# A helical minibinder against a DUF5915 domain

The starting design is an 86-residue minibinder that rests two helices against a DUF5915 domain-containing protein from Actinomycetes.

Target sequence: MPHPFDVVRVVQNARREAGLDVSDRIALTIAVPEGISATIETHNAYIAHETLAKSIAVKDSLGDGYTGTVGDGHEIRVSVTKVD

Starting design: PSLPEQIKEEQRKLRGLVDERFELQLKLSAIYMALKAAKGDEKAEAELNKARREVEADIEVVKAEIRADLPVVDALKAELKALEAQ

Predicted structure:
């Protein structure tokens, strides 16, 4: 199923909005509903590789971040931080 | 060209590769959906599996190109940083 692909797309948009270069590595934090967290855990390596994330943290909520939509209109929020 | 210009050009190349990988992965997802719909149709499944294998091979080529290009970008950025520290 292409659900992890939607997550990658949201993260790539967040990278662009943060002004990151295509080659920048990041620490990624994702706030998702519980049902989506399993998808992230299952596809952790794929998401990390596709977004150049050195780490992925999954949380219930984020106060600030980039909001995107996955699946049938479910909102997720991501925070990207450039790492060296 | 200057190092900043070289970095921008190489990043543009890398962006193109990343976009190509994205498009191929979309195509692969569509093939998996088509395989699900064609379950039991032996001829359709065979054609779709051939297409799947070709797309998977293309993805591996692009992934290898990205893997090769990332160190090039990293080296250029390191060179610029070293010059700026002088």
């Amino acid at each position: 199923m292409p659900h992890p692909f939607d997550v990658v797309r949201v993260v790539q948009n967040a990278r662009r909005e943060a002004g990151l270069d295509v080659s920048d590595r990041i620490a990624l934090t994702i706030a998702v509903p519980e049902g989506i967290s399993a998808t992230i855990e299952t596809h952790n390596a794929y998401i990390a590789h596709e977004t150049l994330a050195k780490s992925i943290a999954v949380k219930d909520s984020l106060g600030d971040g980039y909001t995107g939509t996955v699946g049938d209109g479910h909102e997720i929020r991501v925070s990207v931080t450039k790492v060296d | 060209p200057s190092l900043p210009e070289q970095i921008k050009e190489e990043q543009r190349k890398l962006r193109g590769l990343v976009d190509e990988r994205f498009e191929l992965q979309l195509k692969l997802s569509a093939i998996y959906m088509a395989l699900k719909a064609a379950k039991g149709d032996e001829k359709a499944e065979a054609e779709l599996n051939k297409a799947r294998r070709e797309v998977e091979a293309d993805i591996e080529v692009v992934k290898a190109e990205i893997r090769a290009d990332l160190p090039v970008v990293d080296a250029l950025k390191a060179e610029l940083k070293a010059l700026e520290a002088q």

Binder helix 1 runs from a target loop, spanning Asp21 to Arg25, across a helical face bearing Phe5, Arg9 and Glu50. Binder helix 2 meets the same loop through packing and salt bridges. Each step makes one edit to the binder and compares it with the current lead, the best design so far. All structures and binding effects here are computed estimates, which only experiments could confirm.

## Around the target's Asp21–Arg25 loop

Step 1 is L70F, in helix 2, where the leucine packs against target Ser23 and Leu52. Predicted affinity decreases sharply. No reliable binding pose emerges, perhaps because a rigid aromatic ring is too bulky for this spot.

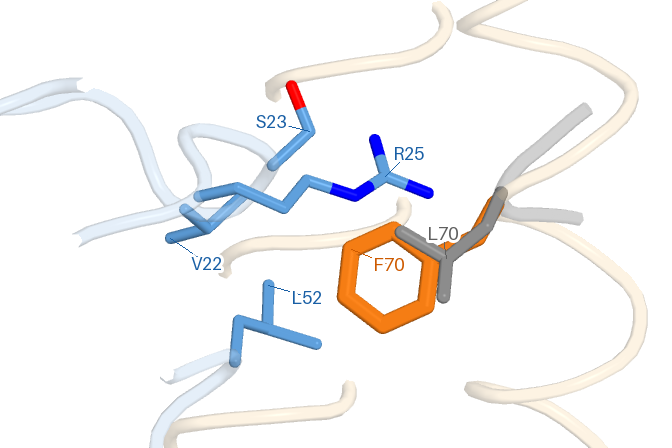
L70F near target Val22, Ser23, Arg25 and Leu52, with the old side chain in gray, the new one in orange and target residues in blue. These views use one predicted model apiece and draw its polar contacts as dashes; the text counts only contacts that most of the models share.

Step 2, D74V, replaces a helix 2 aspartate that forms a salt bridge with target Arg25. The edit is predicted to weaken binding greatly, and the complex cannot be modelled with confidence. Valine has no charge to offer the arginine, so the missing ion pair is the likely cause.

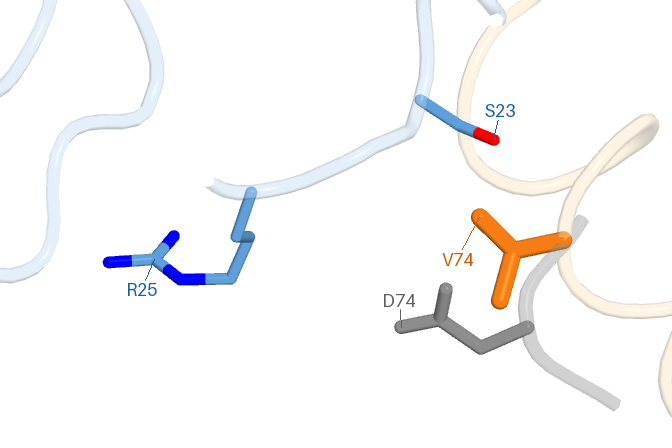
D74V beside target Ser23 and Arg25.

Step 3 makes R15Q in helix 1. The arginine lies against target Val22, close to the positive charge of target Arg16. Predicted affinity increases, and this design becomes the current lead. Glutamine keeps the Val22 contact while being neutral, which probably relieves repulsion without sacrificing packing.

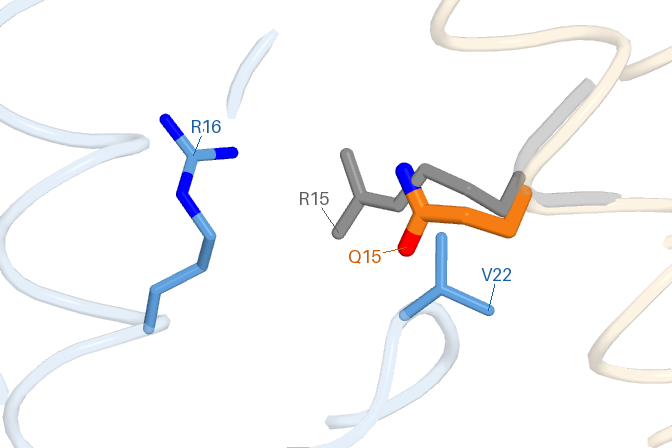
R15Q with target Arg16 and Val22.

Step 4, L70V, returns to the leucine touching target Ser23 and Leu52. This is predicted to diminish binding severely, leaving the pose uncertain. Since both a larger and a smaller hydrophobic residue fare poorly, the site seems to need leucine's particular reach and shape.

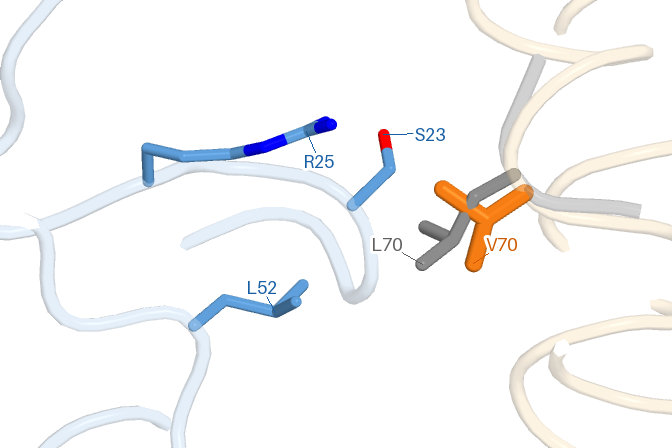
L70V among target Ser23, Arg25 and Leu52.

## The target's helical face and the loop beside it

Step 5 is F22N, midway along helix 1, where the ring packs on target Phe5 and Arg9. The edit is predicted to strengthen binding greatly, and it joins R15Q in the current lead. Asn22 still touches Arg9 and adds a hydrogen bond to target Asn13.

The binder also settles differently. Its Val18 now meets target Gln12, Asp19 pairs with target Arg16, and Leu26 reaches target Arg9. Some contacts go, including binder Leu14 with target Ser23 and binder Gln25 with target Tyr46. A small amide plausibly suits this polar patch and lets the helix sit more favorably.

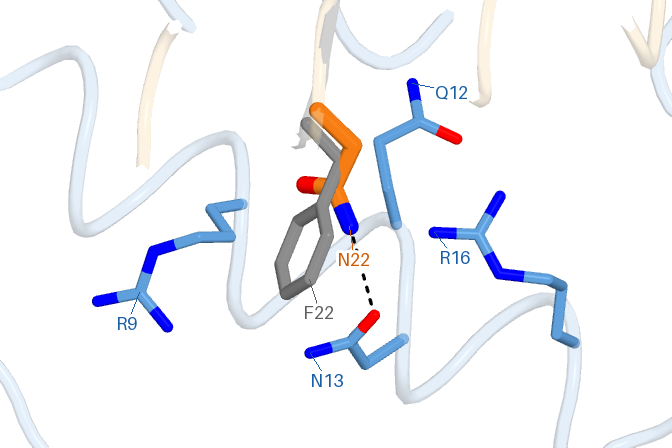
F22N near target Arg9, Gln12, Asn13 and Arg16, with the old binder superimposed on the new pose.

In step 6, Y32T changes a tyrosine farther along helix 1 that rests on target His3 and Phe5. Predicted affinity decreases. Threonine makes no lasting contact, and binder Asn22 loses its hold on target Arg9 and Asn13. The short side chain probably cannot span the gap that the ring fills.

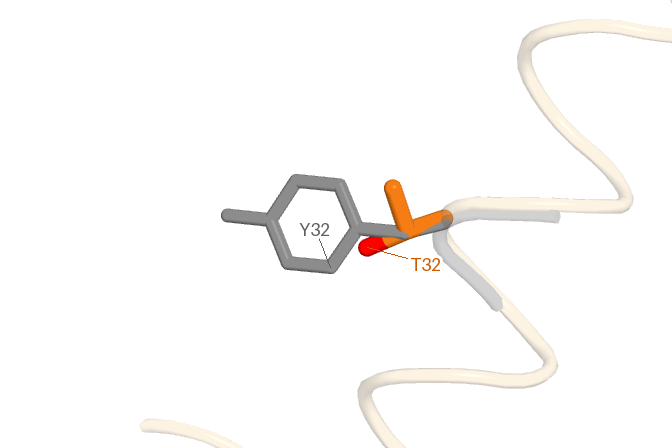
Y32T, with the old binder superimposed on the new pose and no target residue near enough to draw.

Step 7, V73M, alters a helix 2 valine that only grazes target Ser23. Predicted affinity is essentially unchanged, so the current lead keeps valine. Although binder Lys63 and Lys77 gain contacts, methionine itself just brushes Ser23, suggesting a peripheral position.

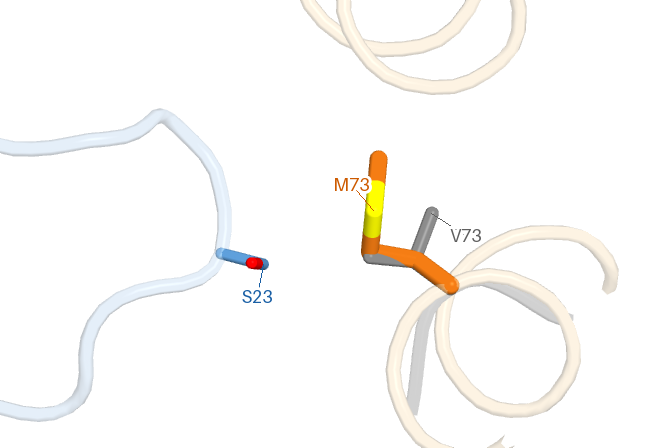
V73M next to target Ser23.

Step 8 is N22D, at the asparagine that touches target Arg9 and hydrogen-bonds to target Asn13. It is predicted to weaken binding substantially. Aspartate trades those contacts for a salt bridge with target Arg16, while binder Val18, Leu26 and Ser29 lose their respective contacts with target Gln12, Arg9 and Asp6. The charge may pull the helix out of place, so a new salt bridge need not be a net gain.

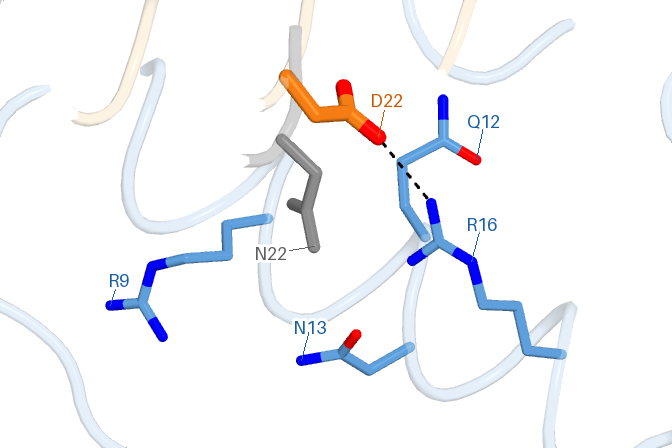
N22D with target Arg9, Gln12, Asn13 and Arg16.

Step 9 makes V18I in helix 1, where the valine packs against target Gln12 and Val22. Predicted affinity decreases steeply. Isoleucine touches the same residues, and binder Lys77 even gains a salt bridge with target Asp21, so the contacts do not explain the result.

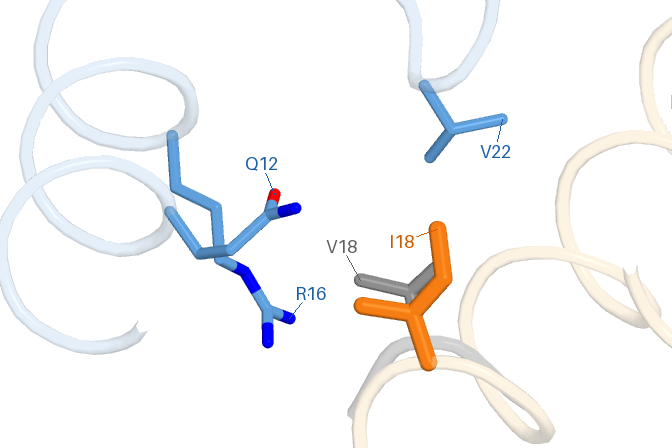
V18I near target Gln12, Arg16 and Val22.

Step 10, N22S, again replaces the asparagine facing target Arg9 and Asn13. The edit is predicted to diminish binding. Serine holds no stable contact, and binder Val18, Leu26 and Ser29 lose the same partners as with aspartate, though binder Gln25 gains hydrogen bonds. Being small and polar is apparently not enough: asparagine's length and neutral amide both seem to matter.

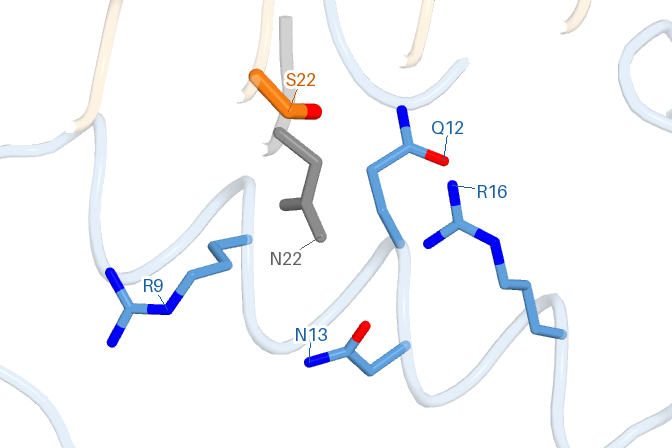
N22S with target Arg9, Gln12, Asn13 and Arg16.

## The N-terminal part of helix 1

Step 11 is Q11D. In the current lead, this glutamine lies against target Val22. The edit is predicted to weaken binding markedly. Aspartate sits against target Asp21 instead, and the hydrogen bonds from binder Arg21 and Asn22 to target Glu50 and Asn13 disappear. Repulsion between the neighboring carboxylates probably unsettles the helix.

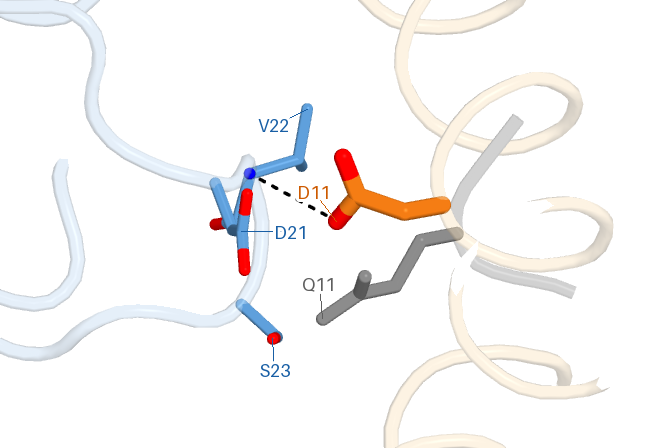
Q11D beside target Asp21, Val22 and Ser23.

Step 12, Q15Y, changes another glutamine that touches target Val22. Predicted affinity decreases by a wide margin, and no dependable pose is found. Tyrosine is neutral like glutamine, so its stiff, bulky ring is the more likely problem.

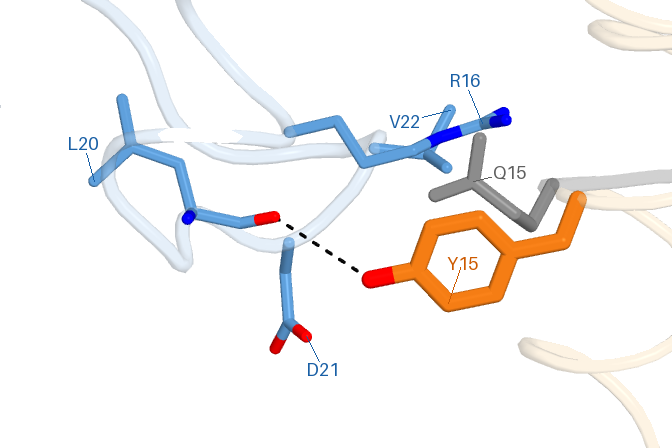
Q15Y near target Arg16, Leu20, Asp21 and Val22.

## Helix 1 from position 18 to position 32

Step 13 makes Q25I, where the glutamine packs on target Phe5. Predicted affinity stays about level, and the edit is not carried forward. Isoleucine keeps Phe5 and also reaches target Arg9, which suggests that either side chain can supply enough packing here.

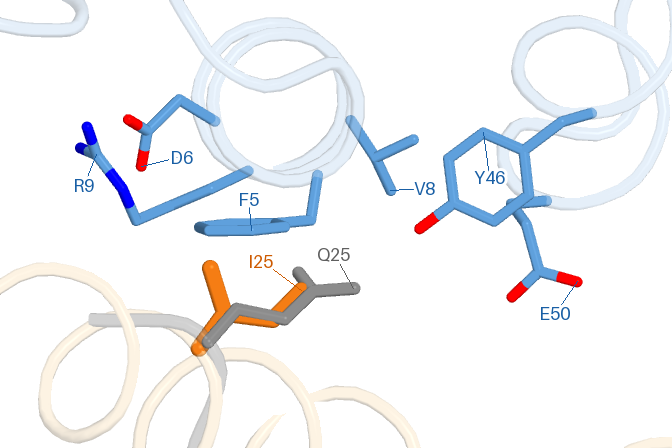
Q25I among target Phe5, Asp6, Val8, Arg9, Tyr46 and Glu50.

Step 14, Y32F, removes the hydroxyl from the tyrosine resting on target His3 and Phe5. This is predicted to diminish binding strongly. Phenylalanine keeps both contacts, leaving no visible explanation for the drop.

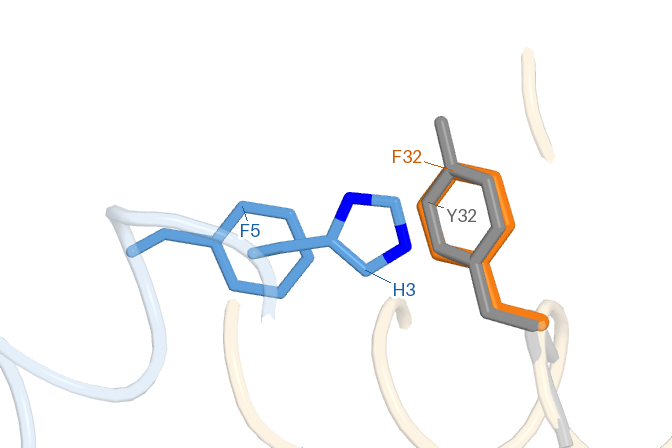
Y32F with target His3 and Phe5.

Step 15 is V18F, at the valine touching target Gln12 and Val22. The edit is predicted to boost binding and enters the current lead. Phe18 packs on Val22 but not Gln12, while in helix 2, Lys63 meets target Glu50 and Lys77 pairs with target Asp21. The flat ring may fit better against Val22, though this is tentative. Added hydrophobic bulk and the Lys77 salt bridge also came with isoleucine, so neither is a sufficient explanation.

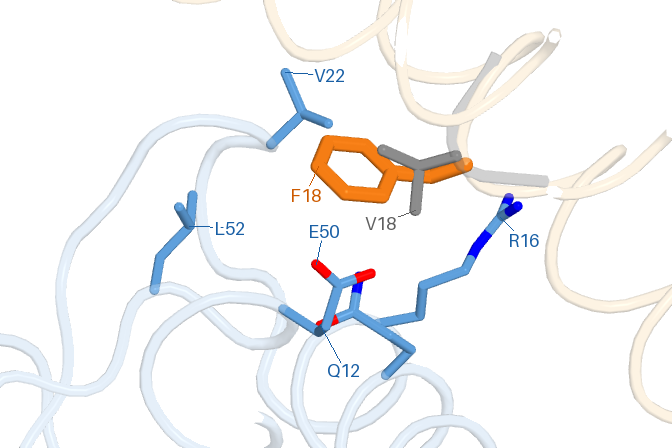
V18F near target Gln12, Arg16, Val22, Glu50 and Leu52.

Step 16, R21M, replaces an arginine that forms a salt bridge with target Glu50 and hydrogen-bonds to its backbone. Predicted affinity decreases. Methionine finds no steady partner, and binder Asn22 loses its bond to target Asn13. Binder Arg67 pairs with Glu50 instead, but apparently cannot replace an arginine that grips both side chain and backbone.

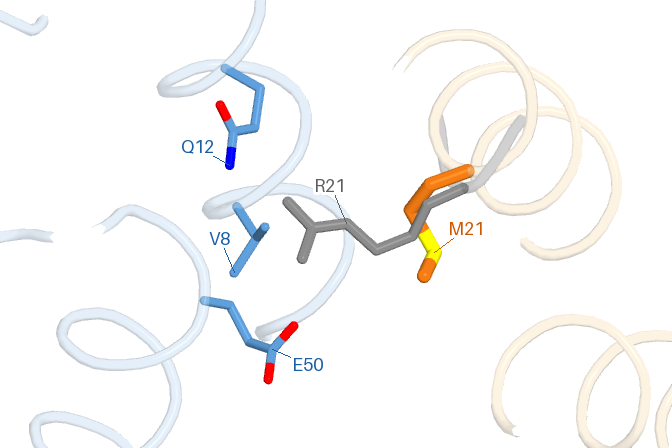
R21M with target Val8, Gln12 and Glu50.

Step 17 applies Y32F to the current lead, now carrying Phe18, whose tyrosine still rests on target His3 and Phe5. Predicted affinity hardly changes, and tyrosine stays. Phenylalanine again keeps both contacts. The contrast with step 14 suggests that an edit's effect can depend on the rest of the binder, although these contacts do not show how.

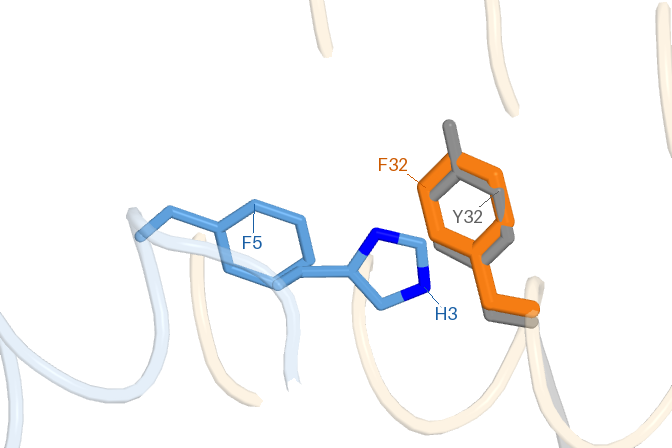
Y32F with target His3 and Phe5.

## The interface as a whole

The best design carries R15Q, V18F and F22N. Its interface is modelled with confidence, and its predicted affinity is far higher than that of the starting design.

Final design: PSLPEQIKEEQRKLQGLFDERNELQLKLSAIYMALKAAKGDEKAEAELNKARREVEADIEVVKAEIRADLPVVDALKAELKALEAQ

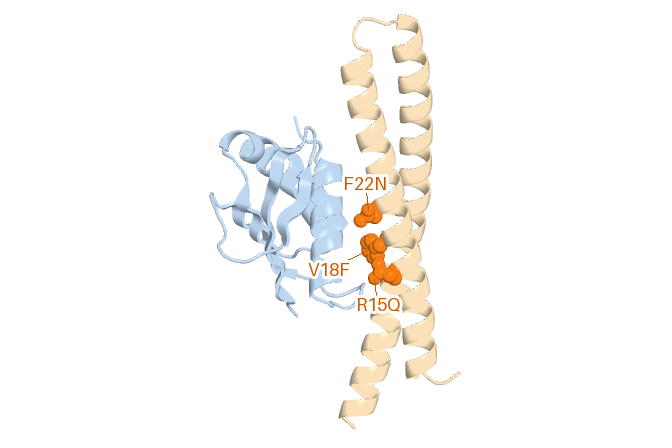
The final complex, with the target in pale blue, the binder in pale orange and side chains that differ from the start as orange spheres.

Along helix 1, the predictions favor neutral glutamines at binder positions 11 and 15 and phenylalanine at 18, all packing on target Val22. They favor arginine at 21 for target Glu50, asparagine at 22 for target Arg9 and Asn13, and a ring at 32 for target His3 and Phe5, with tyrosine the safer choice. On helix 2, they favor leucine at 70 against target Ser23 and Leu52, and aspartate at 74 opposite target Arg25. Binder positions 25 and 73 appear more tolerant.

The predictions argue against placing like charges beside target Arg16 or Asp21, and against giving up the binder's salt bridges at 21 and 74. They also disfavor tyrosine at binder position 15, isoleucine at 18, and phenylalanine, aspartate or serine at 22, along with a shorter side chain at 32 and a larger or smaller one at 70.